The binder, a nanobody, covers a patch of beta strands and neighbouring loops on the UPF0235 protein ENS62_16335 from Verrucomicrobiota.

Target sequence: MAPNAKLNREAGELPAYLRVCPGGVSLAVKVQPRASRNEIGEAAGGELKIKVTAPPVECAANEGLREFLAEILECPKSAVTLLRGETSRHKLVLVRGLSASAVAGKLARRT

Starting binder: QVQLVESGGGLVQPGRSLRLSCAASGYTSSIKLMAWYRQAPGKQRELVASIFIDDYTDYADSVKGRFTISRDNGKNTVYLQMNSLKPEDTAVYYCNVDISDYWGQGTQVTVSS

The two are predicted to dock like this:
């Protein structure tokens, strides 16, 4: 289910897991490692669930998340910064160089 | 314990300069993003400038060309050089790190003739 397409239509508002912030857009995520494939899951509790194939080892999961998001958002990996949650499933990621609407649209195209 | 201490504010005439500093302490890992915000009376807090650990910077349109953000990673300190100050720059200035919910007391900047 596309996490933000419905919200844009109803209110013109961003999904709860996206915020405009210094230098870009922040994305609140809950990471599920060791998945069979990378994929965008459901939004719940103000977070977007993201499944990554990387093992549940902090460095591998964090790099897997950054790589997957850079692919989806069509941006360099350097534009994707993990701000908080290095050792937690609950992470705050900043994406620079894209507008909130661009990020929302790109995430919505992946299910 | 985490602390943010802003300093360098004051009362100045239009066209003059000020340099703000913010020291962050109590952090156990490297700070990836430092930012300056400001809040004028009766208005919402707004972003002024931001700087990433790799020195990538961004500025609000209203301050581009007049303000320069910089950081000293060894001291966990962010600076804001404010040139060509205008009355509309009057506000309490706050720093923030890594988009946290924690805010210091801020430093007052008043630009008036």
């Amino acid at each position: 289910m596309a996490p933000n397409a419905k919200l844009n239509r109803e209110a013109g508002e961003l999904p709860a897991y996206l915020r405009v912030c210094p230098g870009g857009v922040s994305l609140a995520v809950k990471v599920q490692p060791r998945a069979s494939r990378n994929e965008i899951g459901e939004a719940a509790g103000g977070e977007l669930k993201i499944k990554v194939t990387a093992p549940p080892v902090e460095c591998a999961a964090n790099e897997g998340l950054r790589e997957f998001l850079a692919e989806i958002l069509e941006c360099p990996k350097s534009a994707v910064t993990l701000l908080r949650g290095e050792t937690s499933r609950h992470k705050l990621v900043l994406v620079r160089g894209l507008s909130a609407s661009a990020v929302a649209g790109k995430l919505a195209r992946r299910t | 314990q985490v602390q943010l201490v802003e300093s360098g504010g004051g009362l100045v005439q239009p066209g003059r300069s000020l340099r703000l500093s913010c020291a962050a302490s109590g952090y156990t890992s490297s700070i990836k993003l430092m930012a300056w915000y400001r809040q004028a009376p009766g208005k919402q807090r707004e972003l002024v400038a931001s700087i990433f650990i790799d020195d990538y910077t961004d500025y609000a349109d209203s301050v581009k060309g007049r303000f320069t953000i910089s950081r000293d990673n060894g001291k966990n300190t962010v600076y804001l050089q404010m040139n060509s100050l205008k009355p509309e720059d009057t506000a309490v200035y706050y720093c923030n790190v890594d988009i946290s919910d924690y805010w210091g007391q801020g430093t007052q900047v008043t630009v008036s003739s």

The strands present target T81, L83, R84, L92 and L94, while the loops supply target C21, P22, E86 and R96. Numbering is sequential along each chain, and residues belong to the binder unless marked as the target's. All structures and binding effects here are computed, with nothing measured experimentally.

## Trial 1

Q: K32 rests against target T81 and L83, D54 forms a salt bridge with target R96, and D58 grazes target G23. What do K32->Q, D54->Q and D58->N do?

A: Predicted binding is greatly reduced, with no reliable placement of the binder. Three charges vanish together, so none can be singled out.

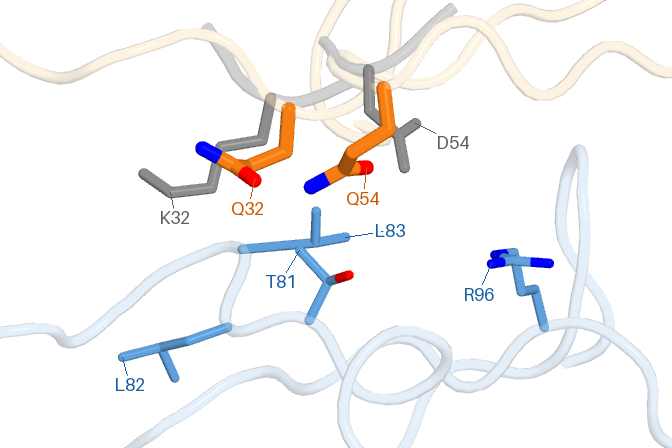
K32->Q and D54->Q, old side chains gray and new orange, with target T81, L82, L83 and R96 in blue. These views use one predicted model apiece and draw its polar contacts as dashes; the text counts only contacts that most of the models share.

## Trial 2

Q: A35 sits against target P22. How does A35->K fare?

A: It scores below the start, and its pose is uncertain. A long, charged lysine probably fits poorly against the nonpolar proline ring.

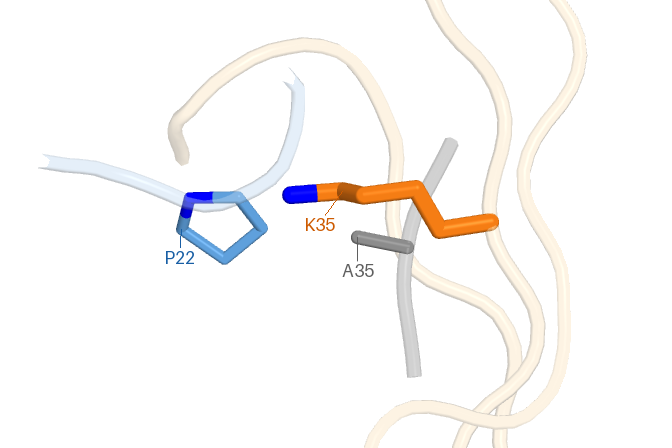
A35->K with target P22.

## Trial 3

Q: A35 meets target P22, F52 contacts target G23, L94 and R96, and Y56 lies against target R96. What about A35->F, F52->Y and Y56->M?

A: Predicted affinity is much lower, and no dependable pose emerges. Crowding at position 35 is one possible cause.

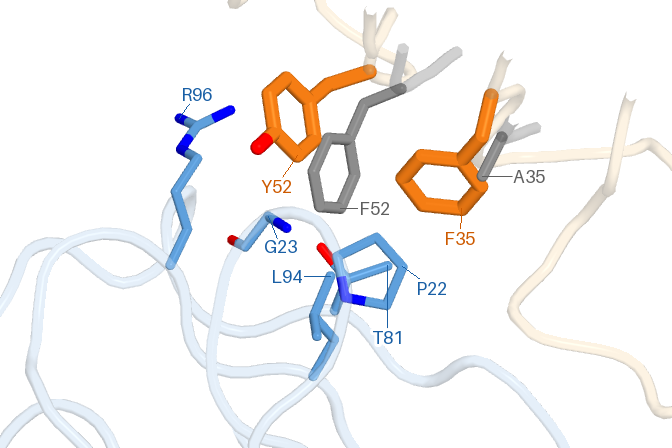
F52->Y and A35->F with target P22, G23, T81, L94 and R96.

## Trial 4

Q: K32 contacts target T81 and L83, L33 meets target P22, and D98 makes a backbone hydrogen bond to target R84. What follows from K32->Y, L33->R and D98->K?

A: The variant is far less likely to bind, by the model. Its contacts are uncertain, but the new positive charges may suit neither target P22 nor target R84.

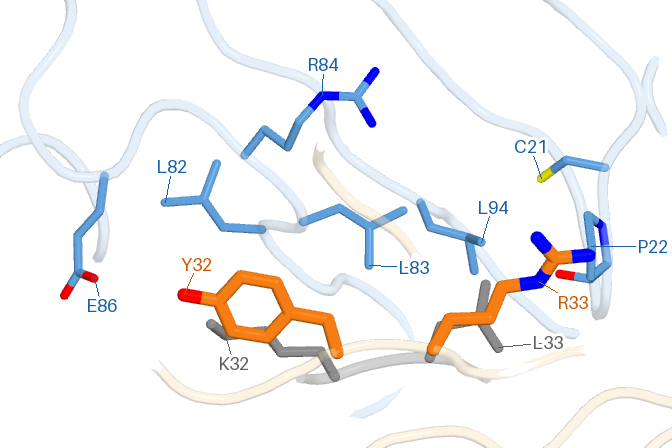
K32->Y and L33->R, overlaid on the earlier pose, with target P22, L83 and R84.

## Trial 5

Q: K32 lies on target T81 and L83, A35 touches target P22, and D54 pairs with target R96. How do K32->F, A35->R and D54->E compare?

A: They score far below the start, without a settled pose. Arginine may overfill alanine's space, though that mutation is not isolated.

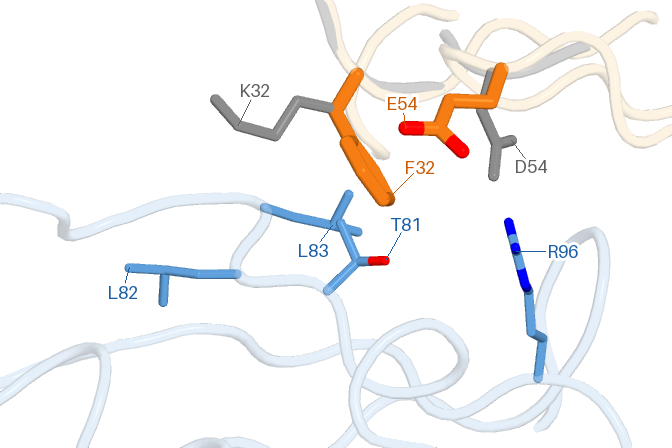
K32->F and D54->E, overlaid on the earlier pose, with target T81, L82, L83 and R96.

## Trial 6

Q: What happens when D54->W alone replaces the salt-bridge partner of target R96?

A: Predicted binding is sharply reduced, and the binder cannot be placed reliably. A bulky aromatic ring may be hard to accommodate in this part of CDR2.

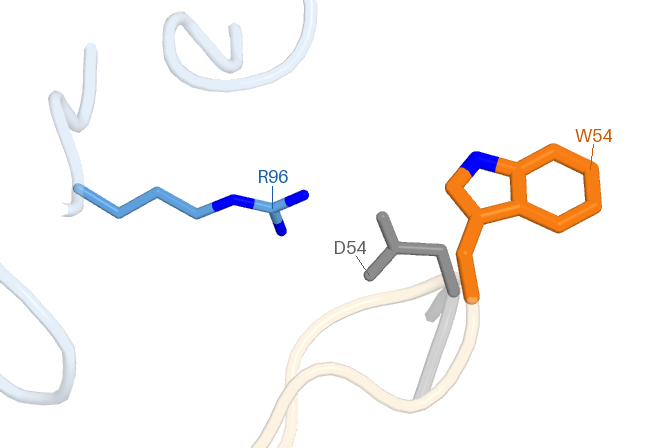
D54->W, overlaid on the earlier pose, with target R96.

## Trial 7

Q: Y56 contacts target R96, and D58 grazes target G23. I99 touches target C21, P22 and L83 and makes a backbone hydrogen bond to target R84. What do Y56->L, D58->K and I99->L change?

A: Predicted binding is essentially unchanged, so the start stays. L99 keeps those contacts and adds target L92, while F52 reaches target T81. Looser contact at positions 35 and 56 and the loss of D98's backbone bond may offset these gains.

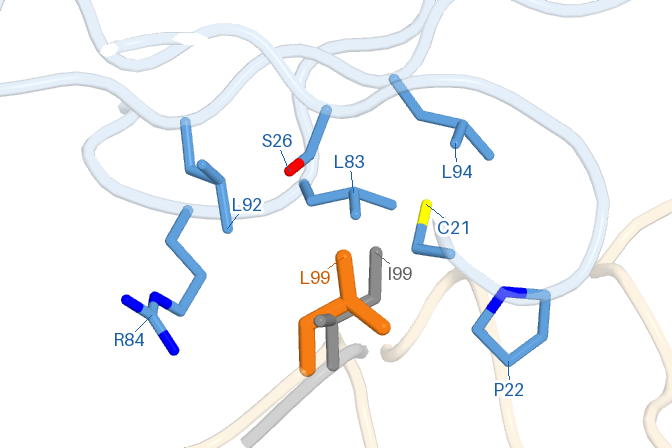
I99->L with target C21, P22, L83, R84 and L92.

## Trial 8

Q: Y56 lays its side chain against target R96. What is the effect of Y56->V?

A: Predicted affinity is higher, making this the best design so far. V56 only brushes target R96, F52 gains target T81, and I99 loses target P22. The smaller residue may let CDR2 settle differently, but the contacts offer no clear explanation.

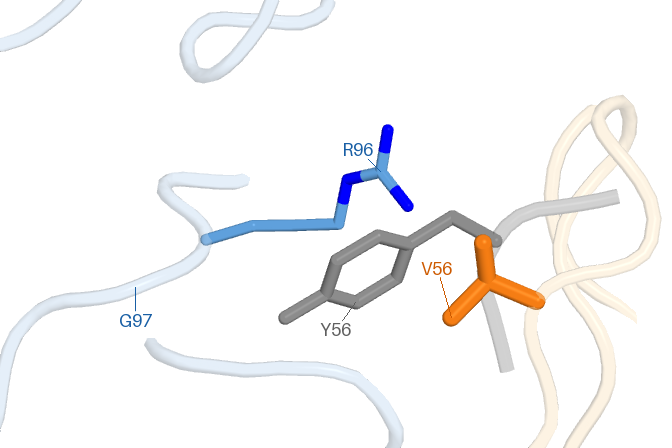
Y56->V with target R96 and G97.

## Trial 9

Q: F52 now contacts target T81, L94 and R96. D98 lightly touches target L83, R84 and L92, and S100 grazes target R84. What about F52->Y, D98->T and S100->L?

A: This scores far below the best design so far, with no trustworthy pose. Tyrosine's hydroxyl may be unwelcome at position 52, although, as in trial 3, other mutations accompany it.

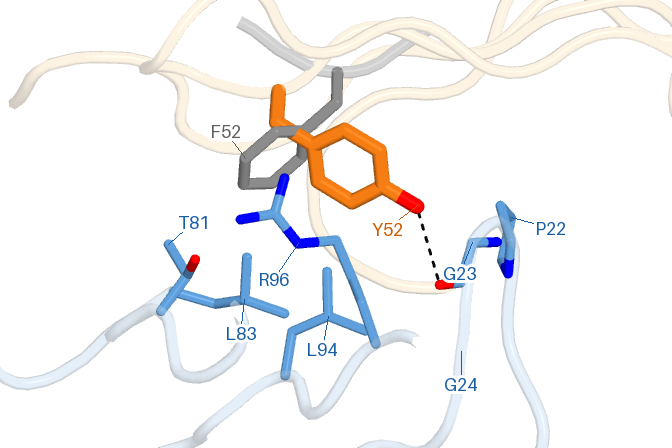
F52->Y with target G23, T81, L94 and R96.

## Trial 10

Q: D54 still pairs with target R96. How does D54->W behave alongside V56?

A: Predicted binding is reduced. The pose shifts and W54 finds no lasting contact, so tryptophan apparently gives nothing in exchange for the salt bridge.

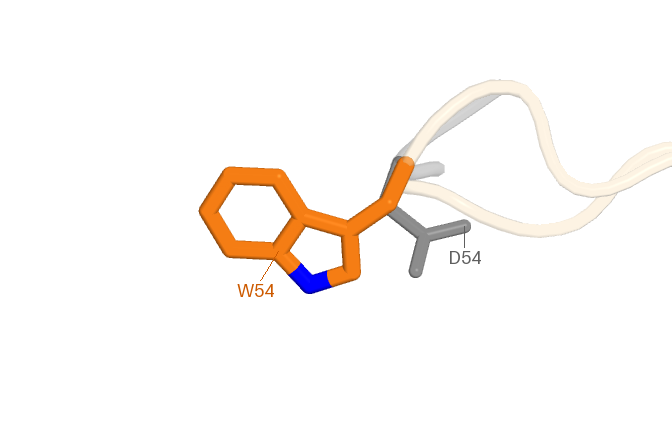
D54->W, with the old binder overlaid on the new pose and no target residue close enough to draw.

## Trial 11

Q: S29 grazes target E86, F52 contacts target T81, L94 and R96, and D98 brushes target L83, R84 and L92. What comes of S29->D, F52->L and D98->N?

A: Predicted binding is improved, and all three mutations carry forward. D29 lies against target R84 and E86 and hydrogen-bonds to the backbone of target G85 and E86, despite the nearby like charge. N98 hydrogen-bonds to the backbone of target L83 and makes a backbone bond to target R84. L52 retains only target R96.

Nearby, S30 gains hydrogen bonds to target E86, and K32 to the backbone of target L82. This network probably explains the gain, though no single mutation can claim it.

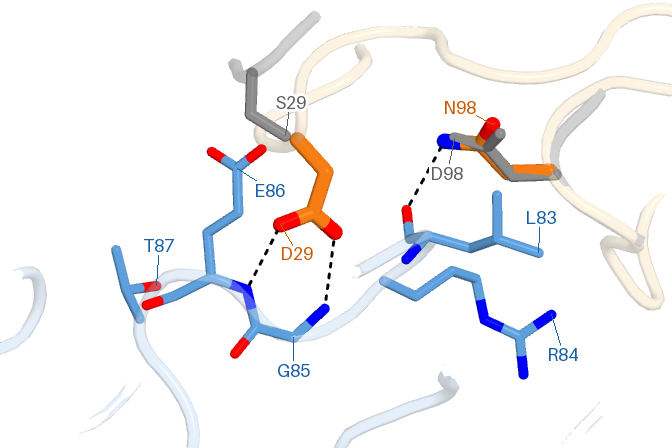
S29->D and D98->N, the old binder overlaid on the new pose, with target L83, R84, G85 and E86.

## Trial 12

Q: S30 bonds to target E86, D54 to target R96, and N98 to target L83 and R84. How do S30->V, D54->Y and N98->D fare?

A: By the model, binding is much less likely. V30 and Y54 make no stable contacts, D98 keeps only the backbone bond to target R84, and D29 loses its hydrogen bonds. The polar network seems to unravel.

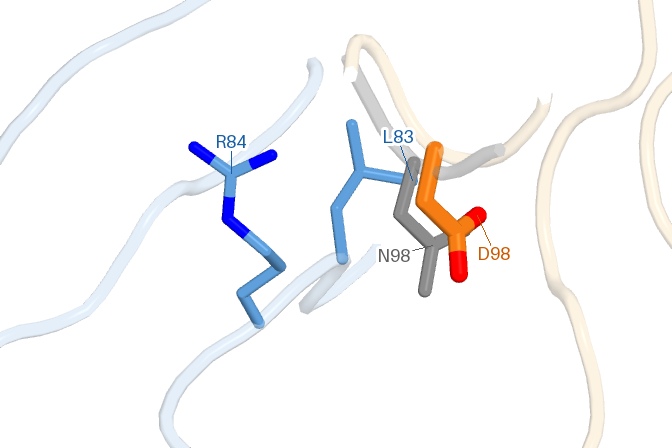
N98->D with target L83 and R84.

## Trial 13

Q: N98 both packs against and bonds to target L83 and R84. What does N98->R do alone?

A: Predicted affinity is far lower. R98 holds target R84 but loses target L83, and D29's hydrogen bonds disappear, although K32 gains a salt bridge with target E86. Asparagine's short, neutral amide probably fits this strand in a way that also keeps CDR1 aligned.

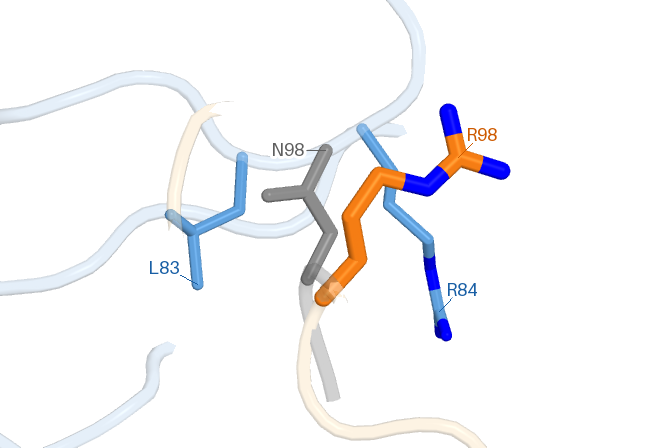
N98->R with target L83 and R84.

## Trial 14

Q: L33 contacts target P22 and L83, V56 brushes target R96, and D101 grazes target R84. What results from L33->M, V56->S and D101->G?

A: The variant scores below the best design so far. M33 trades target L83 for target L94, and G101 has no steady partner. These changes may outweigh new bonds from S56 to target R96 and K32 to target E86, but the contacts leave the cause unclear.

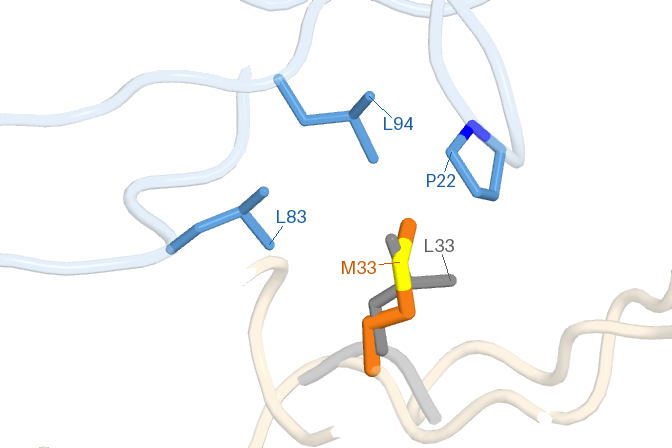
L33->M with target P22, L83 and L94.

## Trial 15

Q: T28 grazes target E86, and L52 contacts target R96. I99 sits among target C21, L83 and L92, with a backbone bond to target R84. What about T28->Y, L52->A and I99->W?

A: Predicted binding is heavily reduced, leaving the pose unresolved. Tryptophan may be too large for isoleucine's site, and alanine too small to replace leucine.

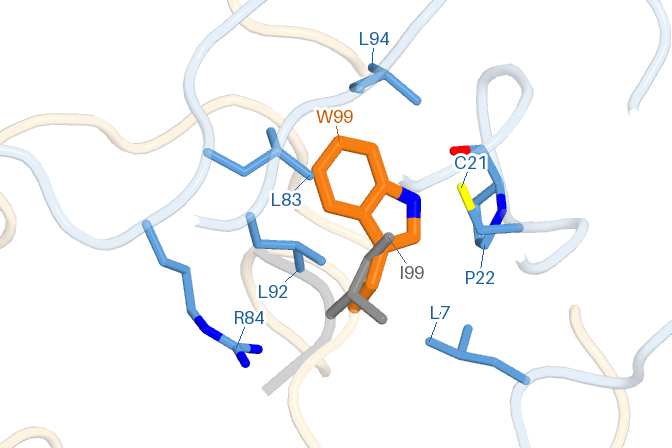
I99->W, overlaid on the earlier pose, with target C21, L83, R84 and L92.

## Trial 16

Q: D54 pairs with target R96, V56 brushes it, and D55 has no steady partner. What do D54->Q, D55->G and V56->Y bring?

A: The variant scores above the best design so far and replaces it. Y56 lies against target R96, Q54 lightly touches target S78 and T81, and L52 moves from target R96 to target L94. Flexible glycine may help the loop rearrange, making tyrosine useful and the salt bridge dispensable, but the three effects cannot be separated.

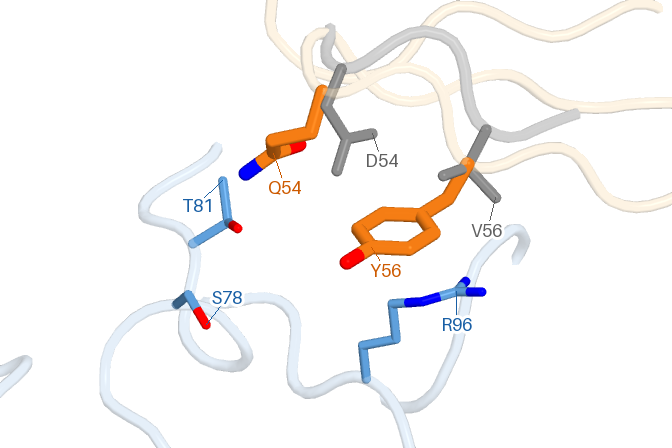
D54->Q and V56->Y with target S78, T81 and R96.

## Trial 17

Q: Y56 again rests against target R96. How does Y56->D compare?

A: Predicted affinity is much lower, even though D56 forms a salt bridge with target R96. The charge pair may not repay the lost packing and the cost of shedding water.

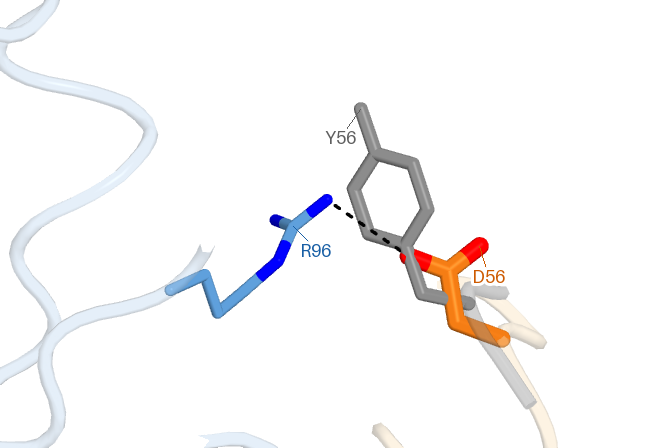
Y56->D with target R96.

## The resulting design

The best design overall comes from trial 16 and scores far above the start, with a confidently predicted interface. It carries S29->D, F52->L, D54->Q, D55->G and D98->N, with position 56 back to tyrosine.

Final binder: QVQLVESGGGLVQPGRSLRLSCAASGYTDSIKLMAWYRQAPGKQRELVASILIQGYTDYADSVKGRFTISRDNGKNTVYLQMNSLKPEDTAVYYCNVNISDYWGQGTQVTVSS

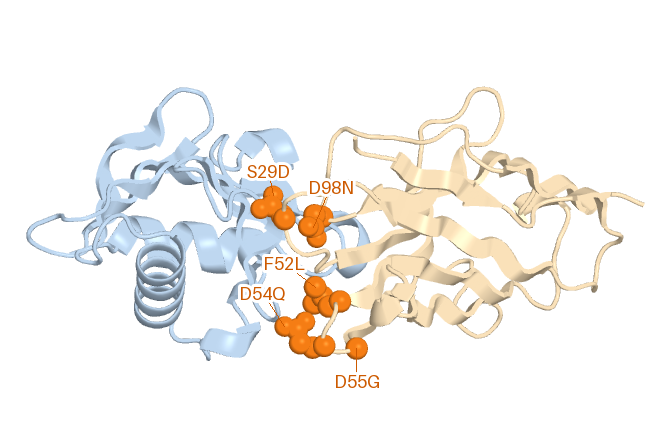
The final complex, target pale blue and binder pale orange, with side chains that differ from the start as orange spheres.

The predictions favor hydrogen bonds along target L82 to E86, supplied by short polar D29 and S30, by K32, and by a neutral amide at position 98. Alongside these, they favor medium-sized nonpolar residues: L33 and L47 on target P22, L52 on target L94, and I99 among target C21, L83 and L92. In the final CDR2 loop, target R96 is better served by tyrosine at position 56 than by aspartate.

They argue against lysine at position 35, tryptophan at 54 and arginine at 98, and less certainly against tyrosine at 52 and tryptophan at 99. A new salt bridge alone is a poor guide to predicted binding on this surface.